Changing a nanobody against a SpoIIAA-like protein

The target is a SpoIIAA-like protein from Cytophagales: MLIYESDYSIFKYDEENSIFSHIFKPATEDLDAEKFKKEMLIYLEYFEKYKPKRALVNNQEMQFIIVPKLQNWHAQNIFPKCIELGVELAAIVISPDLFAHISMEQLMEEEKSGAVTVKYFEDVDEATKWLIS

The starting binder is a nanobody, numbered sequentially along its chain: QVQLQESGGGLVQAGGSLRLSCAASGSTDNIFFMGWYRQAPGKQRELLASILGVSFINYADSVKDRFTISRDNAKNTVYLQINSLKPEDTAVYYCNSAAYAGRRPVEDYWGQGTQVTVSS

Modelled complex:
Amino acid sequence: MLIYESDYSIFKYDEENSIFSHIFKPATEDLDAEKFKKEMLIYLEYFEKYKPKRALVNNQEMQFIIVPKLQNWHAQNIFPKCIELGVELAAIVISPDLFAHISMEQLMEEEKSGAVTVKYFEDVDEATKWLIS
Amino acid sequence: QVQLQESGGGLVQAGGSLRLSCAASGSTDNIFFMGWYRQAPGKQRELLASILGVSFINYADSVKDRFTISRDNAKNTVYLQINSLKPEDTAVYYCNSAAYAGRRPVEDYWGQGTQVTVSS
């Protein structure tokens, strides 16, 4: 079920499987730090509403490089709240852009508690299978 | 604007070691790539080591067993430890960084270089 769409993001929620999906759009090429933070605060708002157990992040169209300062901001302002709300699994569909992928991987590695199991996939269907297995 | 300041070069005997530093200042928030290059007289500039973001490190094959790149996030400083130095390592060593707005690199920044001279 589509629950939110902006120039940069699509959010979907699968209630049956408790999967919250964030799909980045090609316009992420034009993101900046302030717009990224805004998108993630909106993401958190929806995360609070649905309290998903499983998250899917689709970076196949992700064009934005998440620099270390933003990774740290996310680790302080987004990740802890998602964990508190009960997320257990995160499937990351990788970007074909090496720098975007590396930056997302580094963002996810800032989660240090081990409360969330993170796994990377090239394919959305494989990511979904893993989340519901 | 980013300013890069290299330090730590000098004269050293073959087999010795040096630690090069590259301090970044200014508008560093968008930096994702940091790298070390060298250029010997009459040679092309050569990439030696790089860091993407906080931890993704790559080395040129010619130096991977002797050189170690690292960073101190608190000081915005990248280091190059250069060990088992040989006379052929004699060169000017340059720090480079690239800032990004979205996906596209916006600007390359270069330090002025620090001379490393290895005597036999």

Every structure and binding effect described here comes from prediction, and none has been measured.

Would N30→S, S55→D, F56→I and G102→D together hurt how this binder sticks to the target? Binder N30 in CDR1 grazes target V67. In CDR2, S55 grazes target Q106 and F56 rests on target I102, while G102 in CDR3 lies lightly against target E29, L31 and Q63 to I65. Yes, they are predicted to hurt, and the starting design remains the parent sequence. The candidate has no reliable pose. An aspartate beside the acidic target E29 is one suspect, but the changes cannot be judged separately.

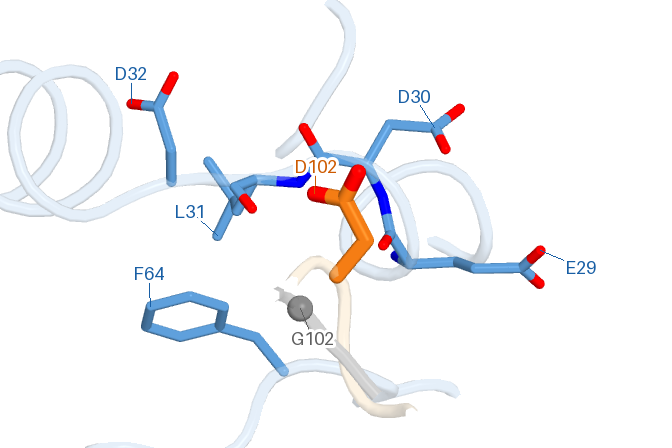
G102→D is overlaid on the parent's pose near target E29, D30 and F64, with the old side chain gray, the new one orange and target residues blue. Here and below, any dashes link polar atoms that lie close in one sampled model; some don't hold up in repeat predictions, and the text doesn't count them.

Before we order R103→N, does it hurt binding? This CDR3 arginine forms a salt bridge with target D97 and lies against both D97 and Q63, with hydrogen bonds to Q63 that include a backbone pairing. No, it is predicted to help greatly, and the candidate becomes the parent sequence. Asparagine keeps the Q63 bonds, hydrogen-bonds to D97 and adds packing against target I65. Binder G102 gains a backbone bond to I65, and binder L52 now meets target I102. The shorter side chain probably lets the loop settle closer, which seems worth more than the salt bridge.

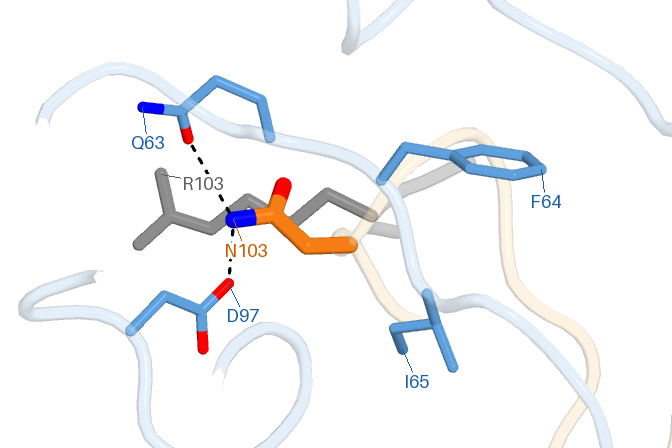
R103→N is shown with target Q63, F64, I65 and D97.

Does the pair L52→K and S55→V weaken binding? Binder L52 in CDR2 sits against target F99 and I102 and bonds through its backbone to Q106, which S55 only brushes. Yes, predicted binding is far worse, so the parent sequence stays. No dependable pose emerges. Lysine would bring a charge into a hydrophobic contact, a plausible cost, though the valine may contribute.

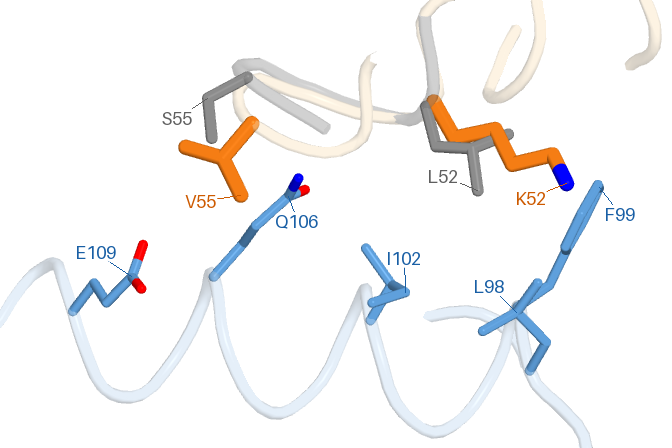
L52→K and S55→V are overlaid on the parent's pose near target F99, I102 and Q106.

Gain, loss or no change from N30→D with S55→D? The old residues make only glancing contact, with target V67 and Q106 respectively. A predicted gain, and both changes are carried forward. Binder D30 still just grazes V67, while D55 hydrogen-bonds to Q106 despite the like charge of target E109 nearby. That bond may explain the gain, although neither change is tested alone. S55→D also appeared in the first candidate, so a losing combination need not condemn every member.

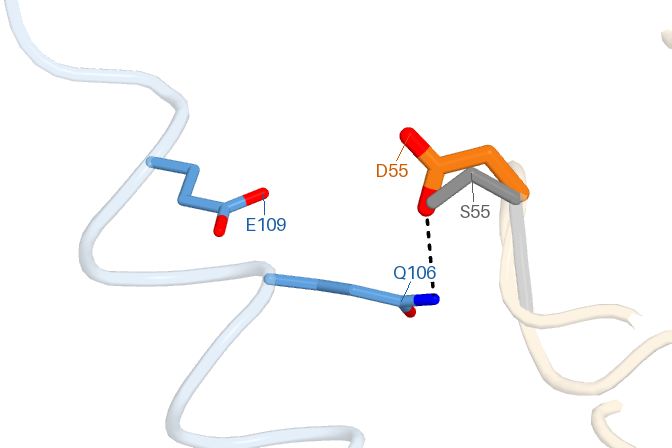
S55→D is shown with target Q106 and E109.

Is binding worse or better with A98→K? This CDR3 alanine has no lasting contact with the target. Neither: predicted binding is about the same, and the parent sequence keeps its alanine. The lysine finds no steady partner either, which probably explains why so different a side chain matters so little.

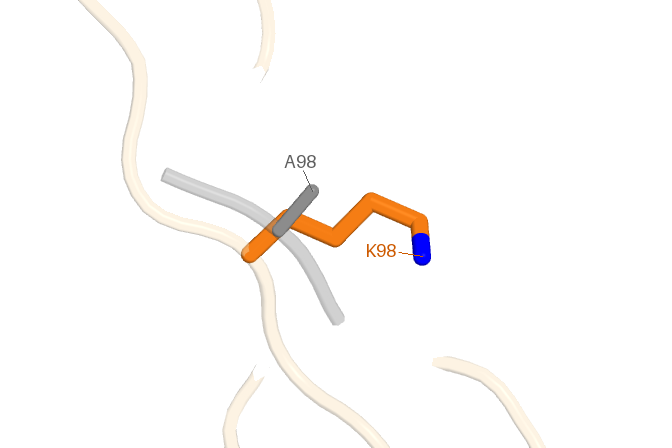
A98→K is shown with no target residue close enough to draw.

Do I31→R, V54→A, D55→A and F56→Y disrupt association with the target? Binder I31 skims target V67 and P68. V54 nestles against target P68 and Q106, its backbone bonding to the latter, D55 also bonds to Q106, and F56 covers target I102. Yes, association is predicted to suffer badly, and the parent sequence stands. The model cannot place this candidate with confidence. The alanines would remove packing and a side-chain hydrogen bond, while arginine and tyrosine bring polar groups near nonpolar surface, so several causes are possible.

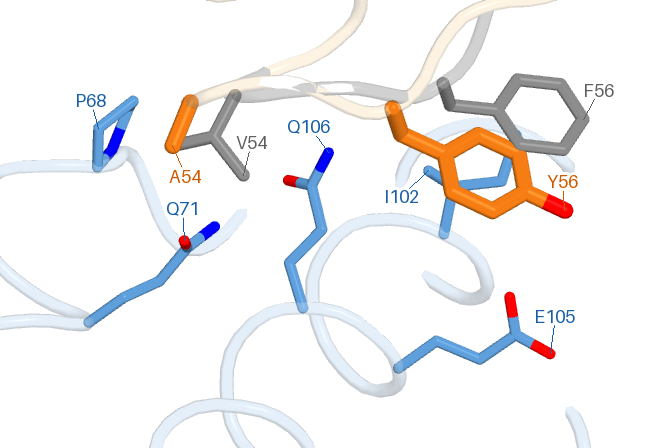
F56→Y and V54→A are shown with target P68, I102 and Q106.

Would T28→I, I31→F, N58→K and A98→K hurt the binder's grip? Of these binder residues, only I31 in CDR1 keeps any contact, lightly touching target V67 and P68. No, they should help, according to the prediction, and all pass into the parent sequence. F31 touches the same residues just as lightly, and the others still make no steady contact.

The differences appear at their neighbours. Binder D30 takes over a salt bridge to target K69 from binder D29, which now bonds backbone to backbone with K69 and rests on P68. Meanwhile binder F32 loses target V67, and binder L52 loses target I102. CDR1 may be seated better, but the contacts do not show which change is responsible.

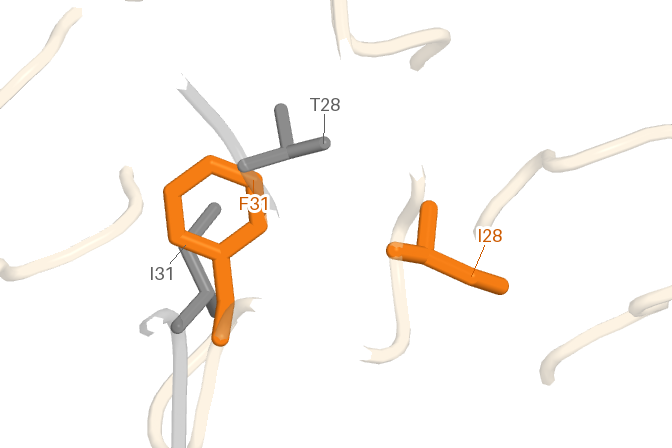
I31→F and T28→I are shown with no target residue near enough to draw.

Suppose D30→N and N103→R are up for ordering: do they hurt binding? Binder D30 holds the salt bridge to target K69, and N103 bonds to target Q63 and D97 while lying against I65. Yes, predicted binding suffers greatly, and we keep the parent sequence. N30 has no steady contact, and binder D29 loses its hold on P68 and K69. R103 pairs with D97 and leans on I65 and F99, but gives up Q63. Loosening CDR1 and CDR3 together probably accounts for the size of the loss.

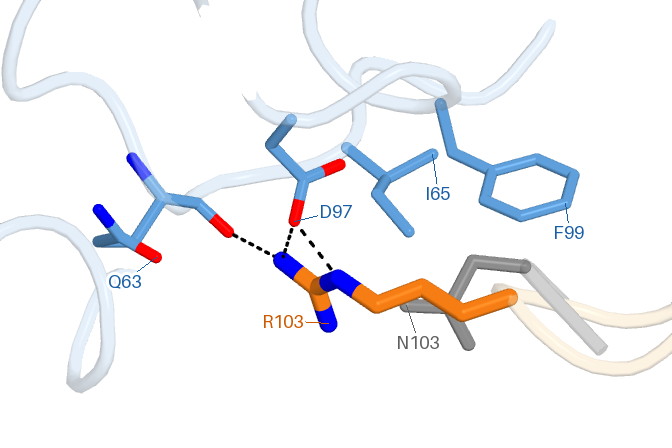
N103→R is shown with target Q63, I65, D97 and F99, the old binder overlaid on the new pose.

Does D30→N hurt binding when paired with G102→S? Binder D30 pairs with target K69, and the backbone of G102 bonds to the backbones of target E29 and I65. Yes, the prediction is much worse, and neither change is kept. There is no trustworthy pose to inspect. Asparagine lacks the charge for a salt bridge, and serine may crowd a spot where the backbones meet closely.

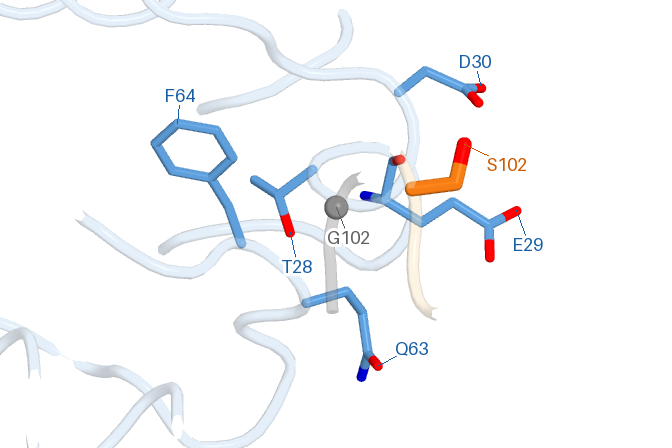
G102→S is overlaid on the parent's pose near target E29, Q63 and F64.

Gain, loss or no change from D55→N with G102→D? Binder D55 bonds to target Q106 close to E109, and G102 links to the target backbone at E29 and I65. A large predicted loss, leaving the parent sequence in place. The pose is again uncertain. Asparagine could in principle still bond to Q106 without repelling E109, so suspicion falls more on the aspartate, which adds bulk and negative charge beside target E29. That remains an inference.

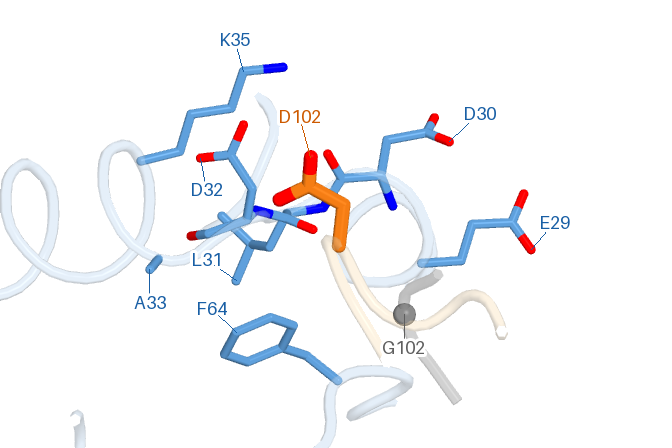
G102→D is overlaid on the parent's pose near target E29, D30, D32 and F64.

Is binding worse or better with L52→I, G53→A, G102→Y and R104→L? Binder L52 contacts target F99 and Q106, G53 brushes target P68 and Q106, G102 makes its backbone bonds, and R104 has no steady partner. Far worse, by prediction, so nothing is carried forward. No convincing pose is found. A tyrosine ring would be hard to fit where glycine sits, though the changes in CDR2 could also disturb that loop.

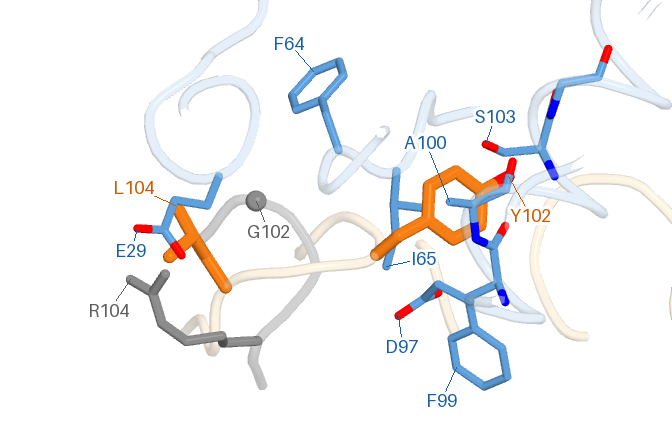
G102→Y and R104→L are overlaid on the parent's pose near target E29, F64, I65 and F99.

Do D29→Q, F33→L, L52→S and V54→T disrupt association? Binder D29 lies against target P68 and K69, F33 and L52 both press on target F99, and V54 meets target P68 and Q106. Yes, the predicted disruption is severe, and the parent sequence is retained. The candidate cannot be positioned reliably. Smaller residues around F99 and a hydroxyl beside P68 would plausibly erode the hydrophobic packing, but no single change can be blamed.

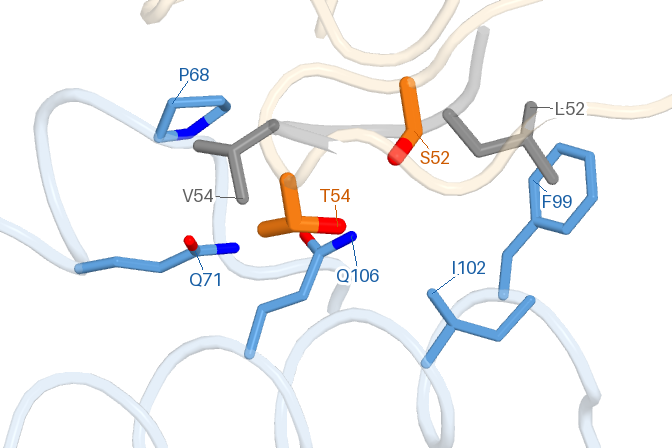
V54→T and L52→S are overlaid on the parent's pose near target P68, F99, I102 and Q106.

Would N103→R on its own hurt how the binder sticks? The asparagine bonds to target Q63 and D97 and fits against I65. Yes, it is predicted to hurt, so asparagine stays. Arginine keeps the Q63 bonds and restores the D97 salt bridge, but the packing on I65 goes, as does the backbone bond from binder G102 to I65. This mirrors the earlier swap and supports the idea that a compact residue seats the loop better.

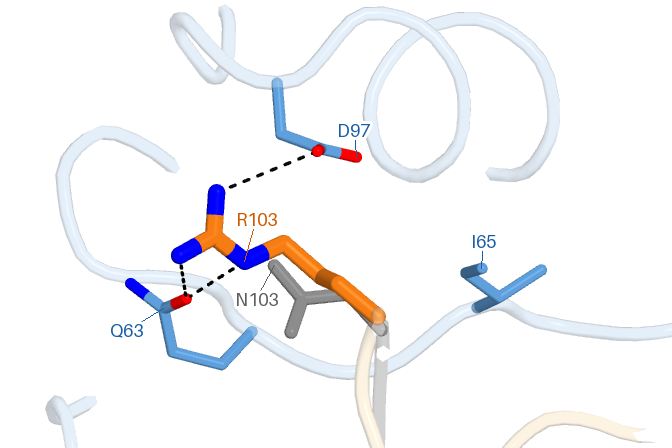
N103→R is shown with target Q63, I65 and D97.

Before G102→A goes on an order sheet, does it hurt binding? The binder's glycine bonds to the backbones of target E29 and I65, and alanine adds only a methyl group. Yes, predicted binding suffers, and the glycine is kept. Alanine rests against target E29 and F64, but the backbone bonds disappear. Even a methyl seems to hold the chains apart, which fits the losses in every candidate carrying serine, aspartate or tyrosine here.

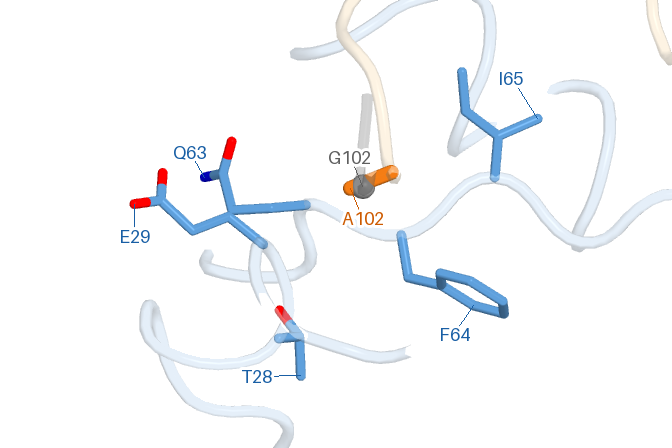
G102→A is shown with target E29, F64 and I65.

Does the set I28→T, D55→S, K98→E and N103→R hurt binding? Binder I28 and K98 have no steady contacts, D55 bonds to target Q106, and N103 engages target Q63, I65 and D97. Yes, it is predicted to hurt greatly, and the parent sequence is unchanged. T28 and E98 find no partner, and S55 merely grazes Q106. R103 spreads across target E29, Q63, I65, D97 and F99, with a backbone bond to E29 and a salt bridge to D97, but no longer bonds to Q63. Binder D29 loses P68, and binder D30 loses K69. Arginine's wider reach apparently cannot make up for weaker contacts across the loops.

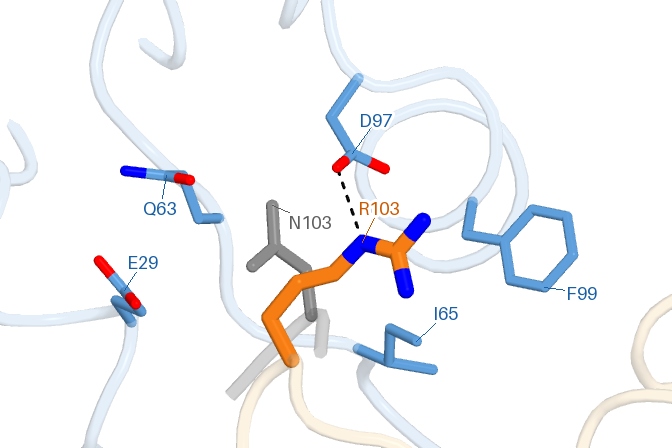
N103→R is shown with target E29, Q63, I65, D97 and F99.

The best design overall carries T28→I, N30→D, I31→F, S55→D, N58→K, A98→K and R103→N. It has a confidently modelled interface and is predicted to bind far better than the start.

Its sequence is: QVQLQESGGGLVQAGGSLRLSCAASGSIDDFFFMGWYRQAPGKQRELLASILGVDFIKYADSVKDRFTISRDNAKNTVYLQINSLKPEDTAVYYCNSKAYAGNRPVEDYWGQGTQVTVSS

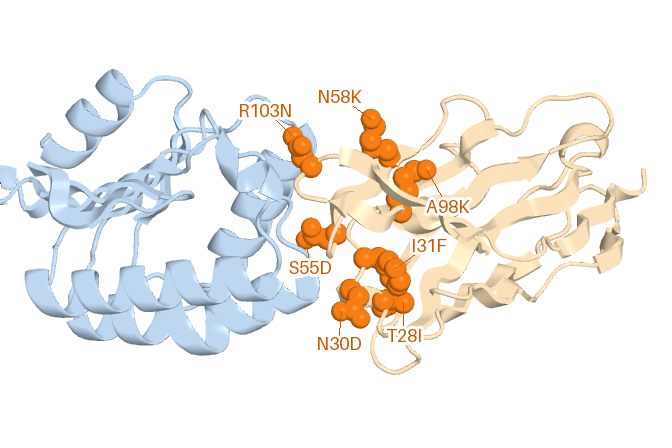
The final complex shows the target in pale blue and the binder in pale orange, with side chains that differ from the start as orange spheres.

So what does this target want from a binder? The predictions most clearly favor a close-fitting CDR3, with glycine at binder position 102 to meet the backbone of target E29 and I65, and asparagine at 103 to bond with target Q63 and D97. They favor keeping binder F32, F33, L52, F56 and Y100 as hydrophobic cover for target I65, F99 and I102, and binder V54 against target P68 and Q106. At the edges, they favor binder D29 and D30 beside target K69, and D55 bonding to target Q106. These hydrophobic and edge preferences are less certain, resting on modelled contacts and grouped changes.

The predictions argue against adding a side chain at binder position 102, against arginine at 103 despite its salt bridge, and, more tentatively, against shrinking the hydrophobic residues or making them polar.